# Substitutions in a minibinder against a Nonomuraea solani anti-anti-sigma factor

The target was an anti-anti-sigma factor from Nonomuraea solani, possibly a single domain of the protein.

Target sequence: MYGRHPPLTDVTLVPHPLGLKVTGEIDYANRHVLAGALDQALQTGKQDLRLDLSGLTFIDVAGMRVIVAGAGRLPQGRRLILAPVSPQARRLLTLTGWRHASGLHMP

The starting design was a 63-residue helical minibinder: MSLEERLSPDKLITFREYMRLIKVHKKNPDKLEFINDAKARYGKSDDEDLREMFEVFAEEAKK

Folding the sequences together gives this model.
Amino acid sequence: MYGRHPPLTDVTLVPHPLGLKVTGEIDYANRHVLAGALDQALQTGKQDLRLDLSGLTFIDVAGMRVIVAGAGRLPQGRRLILAPVSPQARRLLTLTGWRHASGLHMP
Amino acid sequence: MSLEERLSPDKLITFREYMRLIKVHKKNPDKLEFINDAKARYGKSDDEDLREMFEVFAEEAKK
Repeated sequence: MYGRHPPLTDVTLVPHPLGLKVTGEIDYANRHVLAGALDQALQTGKQDLRLDLSGLTFIDVAGMRVIVAGAGRLPQGRRLILAPVSPQARRLLTLTGWRHASGLHMP
Repeated sequence: MSLEERLSPDKLITFREYMRLIKVHKKNPDKLEFINDAKARYGKSDDEDLREMFEVFAEEAKK
């Protein structure tokens, strides 16, 4: 059977409203891709930053910490809005207690 | 030489984040369910470091 290699990760800047769309899987090998995209998005605008995680099929704890750390880097009054969140990501945020992290908003 | 001493930097970050949370929550098994998703994902890997990592997590969770 040829190629059972699934898509890795795609992190795409969304300009209006400002945000990122993440699809695929975040693991040890590509966590830096998410971190870089968040860094760039944090520097791009002044409004709340939206993170669409609906296409995220897997994220490990270290990957989720990248997101939580990104929210903590936002200036006061600016939020990282996680909408929509995949079931796996929601469960991980709940189990870690990071759902309530500074700067993070889950509608 | 321990697994932690052998891991590449990116794997070491993942290892340490999981170990930290396991140690915080090991007396509350319901809060350790976050390991299962990662085990399912990484258990399919041919990477022996990743497989050994989850054996270490399982042992730590039992302490």

The target site combined loop residues, including Glu25, Asp27, Tyr28, Phe58 and Asp60, with helical residues, including Val61, Arg65, Leu92, Leu95 and Thr96. All structures were computer models, and their effects on binding were predicted rather than measured. Each trial made substitutions in the best binder so far, called the parent sequence, and was compared with it.

## Trial 1: Glu17 and Tyr18

With phenylalanine in place of Glu17 and arginine in place of Tyr18, the variant ranked far worse. Both first-helix residues had touched target Val61, with Glu17 also forming a salt bridge to target Arg65 and Tyr18 a hydrogen bond to the Val61 backbone. No reliable pose emerged, and the two effects could not be separated.

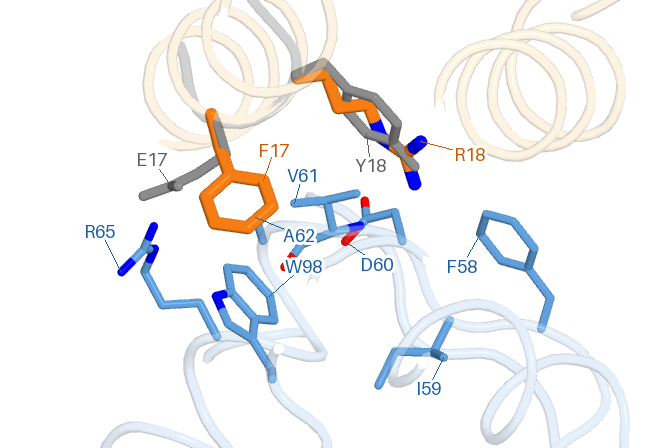
Phe17 and Arg18 on the parent pose near target Val61 and Arg65, with old side chains gray, new ones orange and target residues blue. Here and below, any dashes link polar atoms that lie close in one sampled model; the text counts only contacts that most of the models share.

## Trial 2: Asp37 and Arg41

Glycine in place of Asp37 and alanine in place of Arg41 made the modelled interface deteriorate sharply, leaving its geometry uncertain. In the second helix, Asp37 had only grazed the target, whereas Arg41 had paired with target Glu25 and Asp27 and lain against Phe58. Alanine cannot supply that charge, and glycine may also have loosened the helix.

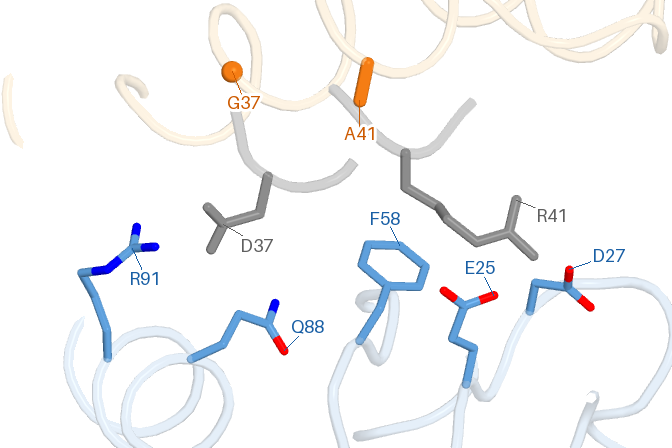
Gly37 and Ala41 on the parent pose near target Glu25, Asp27 and Phe58.

## Trial 3: Lys11 and Phe34

Asparagine in place of Lys11, together with tyrosine in place of Phe34, came out far behind in the prediction. Lys11 had rested on target Tyr28, and Phe34 on target Val61 and Leu92. A hydroxyl may have suited that nonpolar patch poorly, but no dependable pose was available to check this.

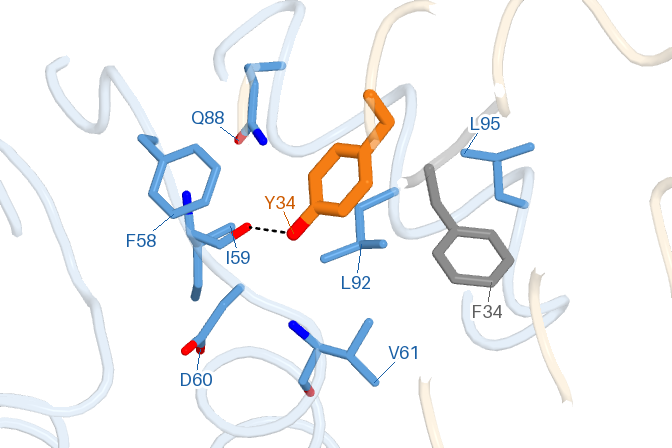
Tyrosine in place of Phe34 near target Val61 and Leu92.

## Trial 4: Tyr42

Valine in place of Tyr42 was far inferior by the score, and the binder could not be placed with confidence. This second-helix tyrosine had lain against target Asp27, Tyr28 and Asp60, hydrogen-bonding to Asp60 and the Tyr28 backbone. Valine has neither the reach nor the hydroxyl, which probably explained the loss.

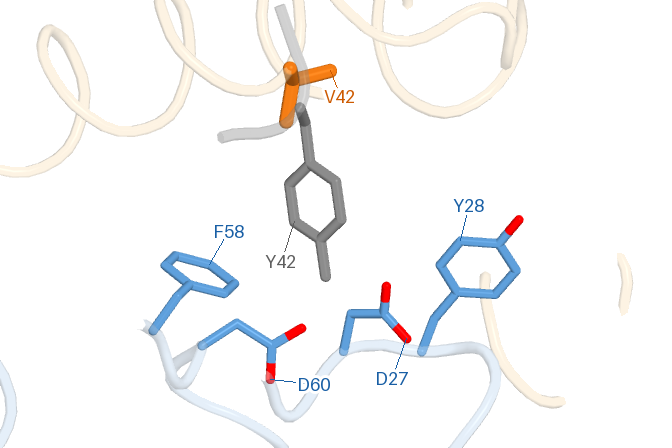
Val42 on the parent pose near target Asp27, Tyr28 and Asp60.

## Trial 5: Ala38 and Tyr42

A variant with methionine in place of Ala38 and arginine in place of Tyr42 ranked much worse and had no settled pose. Ala38 had brushed target Phe58. Although arginine could in principle pair with the target's nearby aspartates, this combination did not make up for the missing tyrosine.

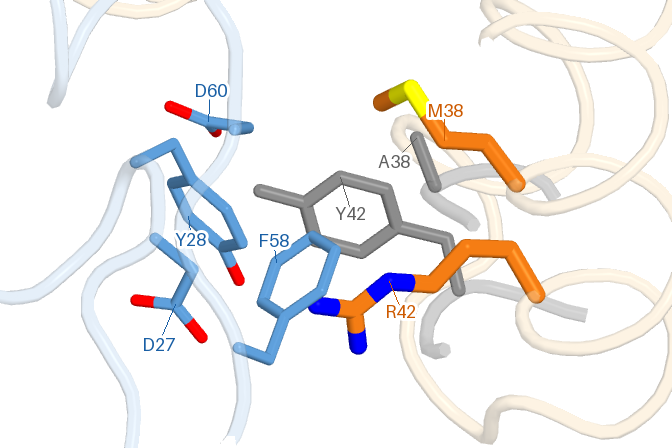
Met38 and Arg42 on the parent pose near target Asp27, Phe58 and Asp60.

## Trial 6: Glu17

With tyrosine in place of Glu17, the modelled interface deteriorated. The ring kept contact with target Val61 and Arg65 and reached Trp98, but could not form the salt bridge, and binder Phe34 lost contact with Val61. Either loss might have outweighed the added packing.

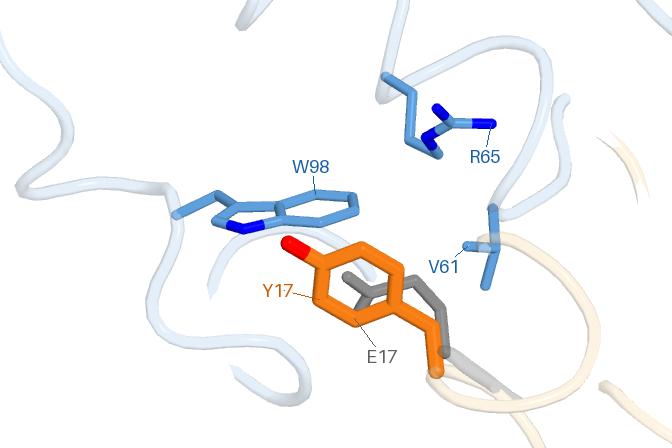
Tyr17 near target Val61, Arg65 and Trp98, with the parent laid onto the new pose.

## Trial 7: Phe34 and Leu50

Proline in place of Phe34 and tryptophan in place of Leu50 put the design far behind in the prediction, with no trustworthy pose. Proline removed the ring that had met target Val61 and Leu92, and it tends to disrupt helices. Tryptophan may also have crowded target Tyr28, which Leu50 had touched from the third helix.

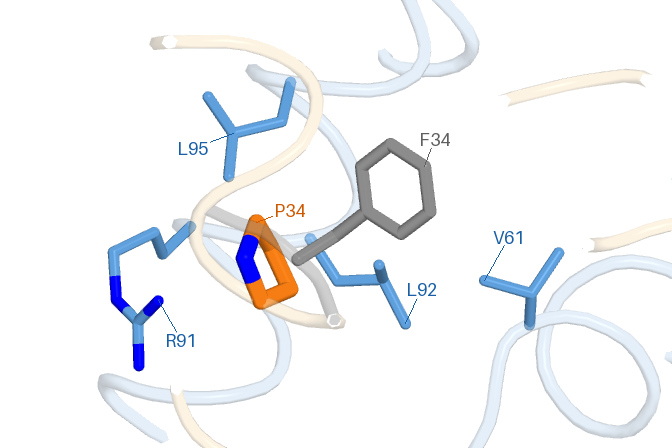
Pro34 on the parent pose near target Val61 and Leu92.

## Trial 8: Tyr18 and Phe34

Phenylalanine in place of Tyr18, combined with proline in place of Phe34, also ranked far worse. The first substitution removed the hydroxyl available to bond with the target's Val61 backbone, and the second again risked distorting the helix. The pose was unresolved, and either could have been responsible.

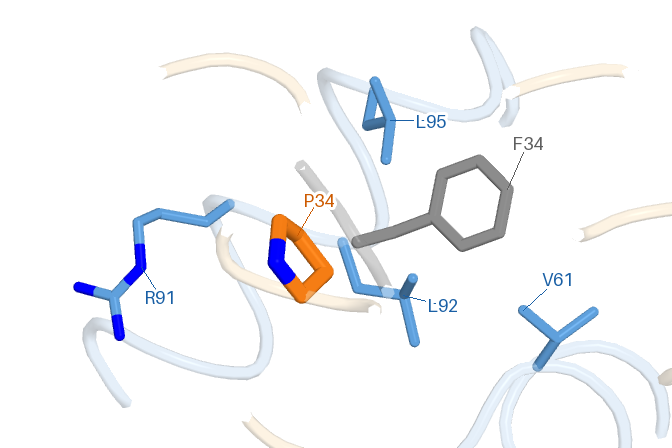
Proline in place of Phe34 near target Val61, Leu92 and Leu95.

## Trial 9: Ala38 and Asp47

Methionine in place of Ala38 and leucine in place of Asp47 were markedly inferior by the score and gave no reliable pose. Ala38 had scarcely met target Phe58, and Asp47, in a loop, had no consistent target contact. The contacts did not explain the result, although crowding at position 38 was possible.

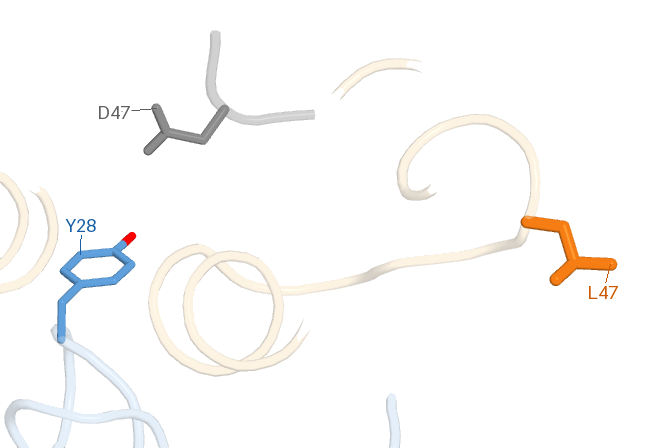
Leu47 on the parent pose, shown with target Tyr28.

## Trial 10: Glu17 and Leu50

The modelled interface deteriorated greatly with serine in place of Glu17 and isoleucine in place of Leu50. Serine is short and uncharged, unlike the glutamate that had paired with target Arg65, and isoleucine altered the shape offered to target Tyr28. The new contacts could not be established.

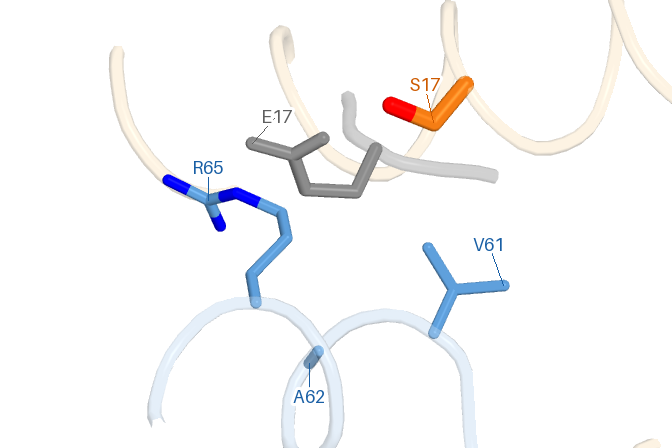
Serine in place of Glu17 near target Val61 and Arg65.

## Trial 11: Ile13 and Phe34

Threonine in place of Ile13 and tryptophan in place of Phe34 ranked far worse. Ile13 had made no steady target contact, and threonine only grazed target Arg65. Tryptophan retained the packing on target Val61 and Leu92 and added Leu95, so the contacts did not account for the decline.

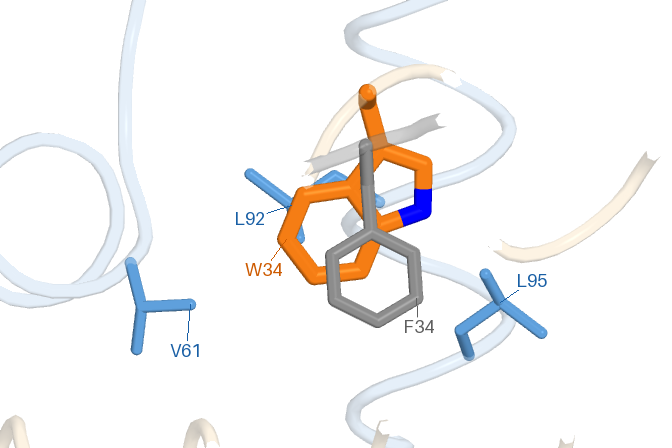
Trp34 near target Val61, Leu92 and Leu95, with the parent laid onto the new pose.

## Trial 12: Asp37 and Tyr42

With lysine in place of Asp37 and histidine in place of Tyr42, the design came out behind in the prediction. Lysine lay more fully against target Phe58. Histidine still touched target Asp27 and Tyr28 but lost the tyrosine's hydrogen bonds, a plausible cost. Binder Tyr18 gained a hydrogen bond to target Asp60, while binder Phe34 exchanged its target Val61 contact for Gln88.

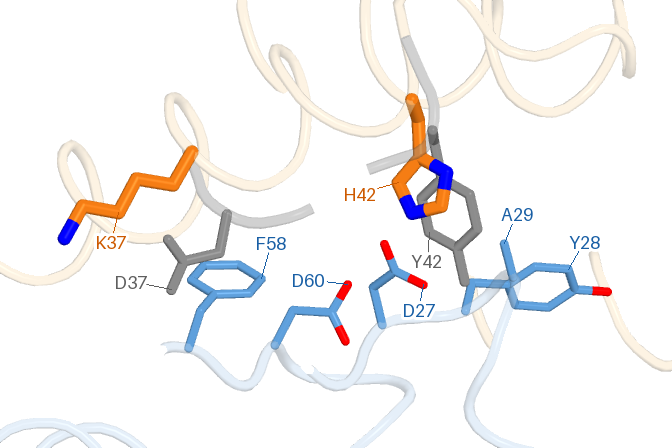
Lys37 and His42 near target Tyr28, Phe58 and Asp60, with the parent laid onto the new pose.

## Trial 13: Arg41

Methionine in place of Arg41 was much inferior by the score, and its pose was uncertain. Methionine offers a long chain that could lie on target Phe58, but no charge for target Glu25 and Asp27. This single substitution suggested that the salt bridges mattered.

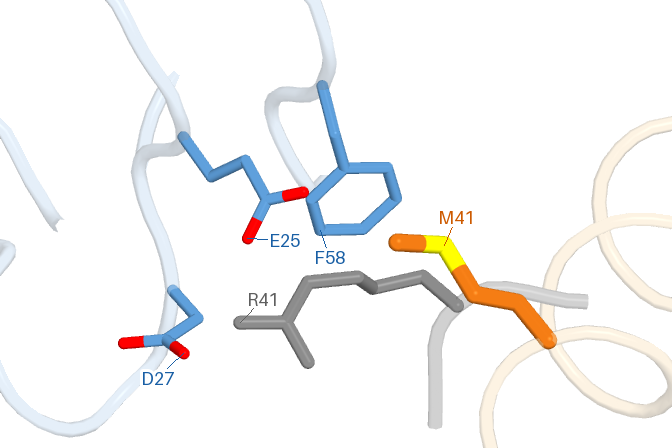
Met41 on the parent pose near target Glu25, Asp27 and Phe58.

## Trial 14: Glu17 and Ala38

Leucine in place of both Glu17 and Ala38 ranked far worse and yielded no credible pose. The pair removed the charge facing target Arg65 and added bulk beside target Phe58, and either might have done the damage. The starting design remained the parent sequence.

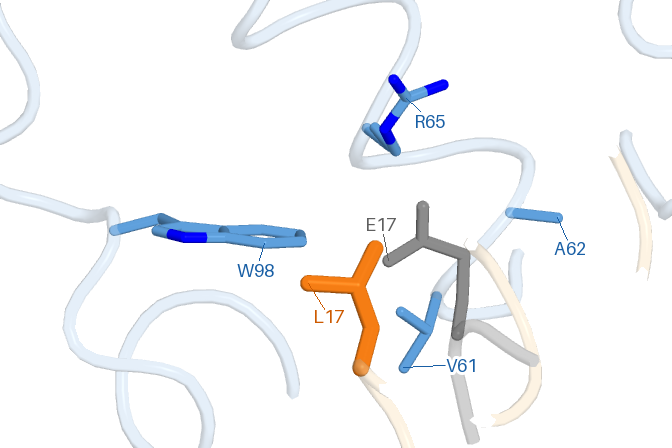
Leucine in place of Glu17 near target Val61, Arg65 and Trp98.

## Trial 15: Arg16 and Leu21

With lysine in place of Arg16 and methionine in place of Leu21, the modelled interface improved. Neither residue at position 16 made steady target contact. Leu21, in the first helix, had touched target Thr96, whereas methionine reached Val61 and Leu95. Its flexible chain may have fitted that nonpolar surface better, although it was not tested alone. Both substitutions were carried forward.

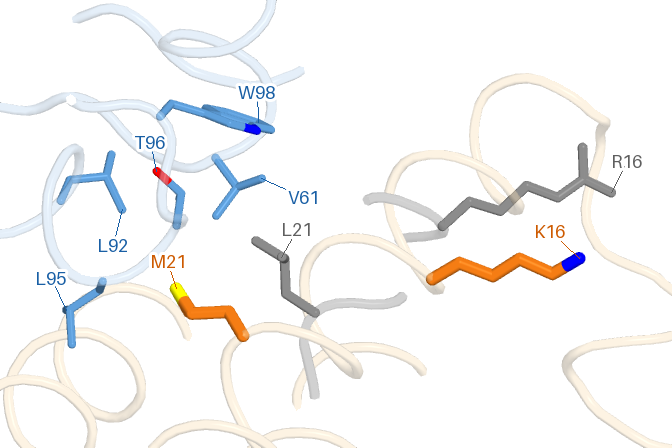
Lys16 and Met21, shown with target Val61, Leu95 and Thr96.

## Trial 16: Asp37

Glutamate in place of Asp37 ranked better and joined the parent sequence. Aspartate had only skimmed target Phe58 and Gln88, while glutamate packed against Phe58, probably helped by its extra methylene group. Binder Asp10 also gained contact with target Tyr28.

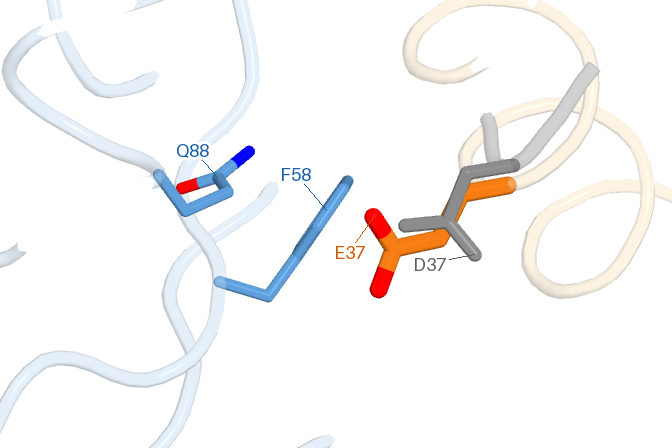
Glutamate in place of Asp37 near target Phe58 and Gln88.

## Trial 17: Thr14 and Lys31

Aspartate in place of Thr14 and leucine in place of Lys31 came out ahead in the prediction, and both were kept. In the first helix, Thr14 had hydrogen-bonded to target Arg65. Aspartate formed a salt bridge there, hydrogen-bonded to target Tyr28 and packed against Tyr28, Val61 and Ala62. Position 31 only brushed target Leu95 before and after.

Elsewhere, binder Arg20 gained a hydrogen bond to the target's Thr96 backbone, and binder Glu33 a salt bridge to target Arg91. Binder Asp10 left target Tyr28, and binder Glu17 lost Arg65, suggesting that Asp14 had taken over that pairing. Neither substitution was tested alone.

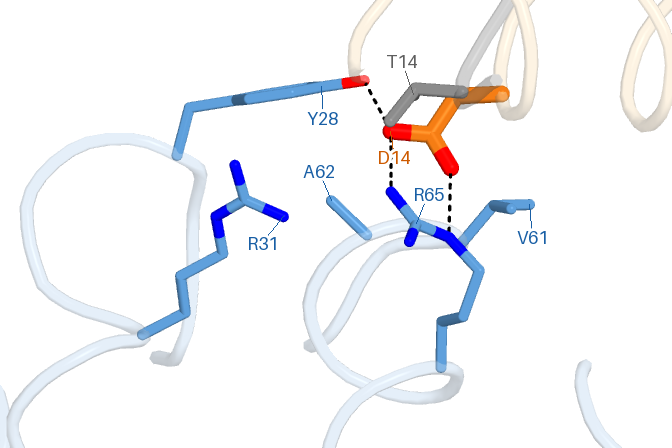
Aspartate in place of Thr14 near target Tyr28, Val61 and Arg65.

## The final design and the target's preferences

The best design carried Asp14, Lys16, Met21, Leu31 and Glu37. It ranked far better than the starting design, and its interface was predicted with confidence.

Final sequence: MSLEERLSPDKLIDFKEYMRMIKVHKKNPDLLEFINEAKARYGKSDDEDLREMFEVFAEEAKK

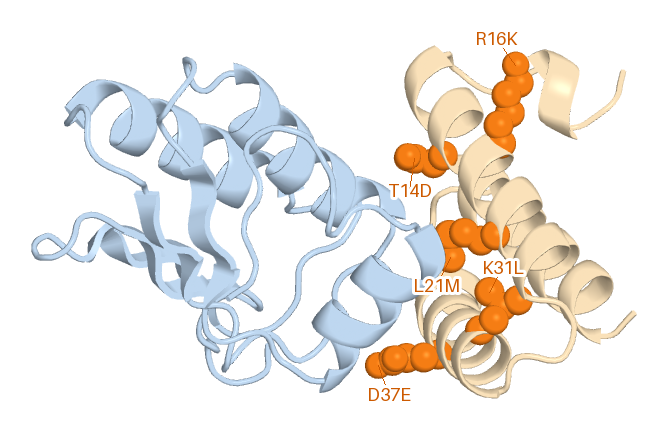
The final complex, with the target pale blue, the binder pale orange and side chains that differ from the start as orange spheres.

The predictions favored complementary charges: binder Arg41 against target Glu25 and Asp27, and acidic binder residues, finally Asp10 and Asp14, against target Arg65. They also favored tyrosine at binder position 42, combining ring packing with hydrogen bonds to target Asp60 and the Tyr28 backbone. Single substitutions supported Arg41 and Tyr42 directly, as well as glutamate over aspartate at position 37 beside target Phe58.

The target's nonpolar surface around Val61, Leu92 and Leu95 was covered by binder Glu17, Tyr18, Met21 and Phe34, with Tyr18 also bonding to the Val61 backbone. Binder Leu50 rested on target Tyr28. Evidence for Tyr18, Met21, Phe34 and Leu50 came only from paired substitutions.

The predictions disfavored removing the charge at position 41 or replacing Tyr42. Every variant that replaced Glu17 or Phe34, or enlarged Ala38, also ranked worse, though usually alongside another substitution. Larger aromatic rings that touched more of the target did not, in these trials, bring better predicted binding.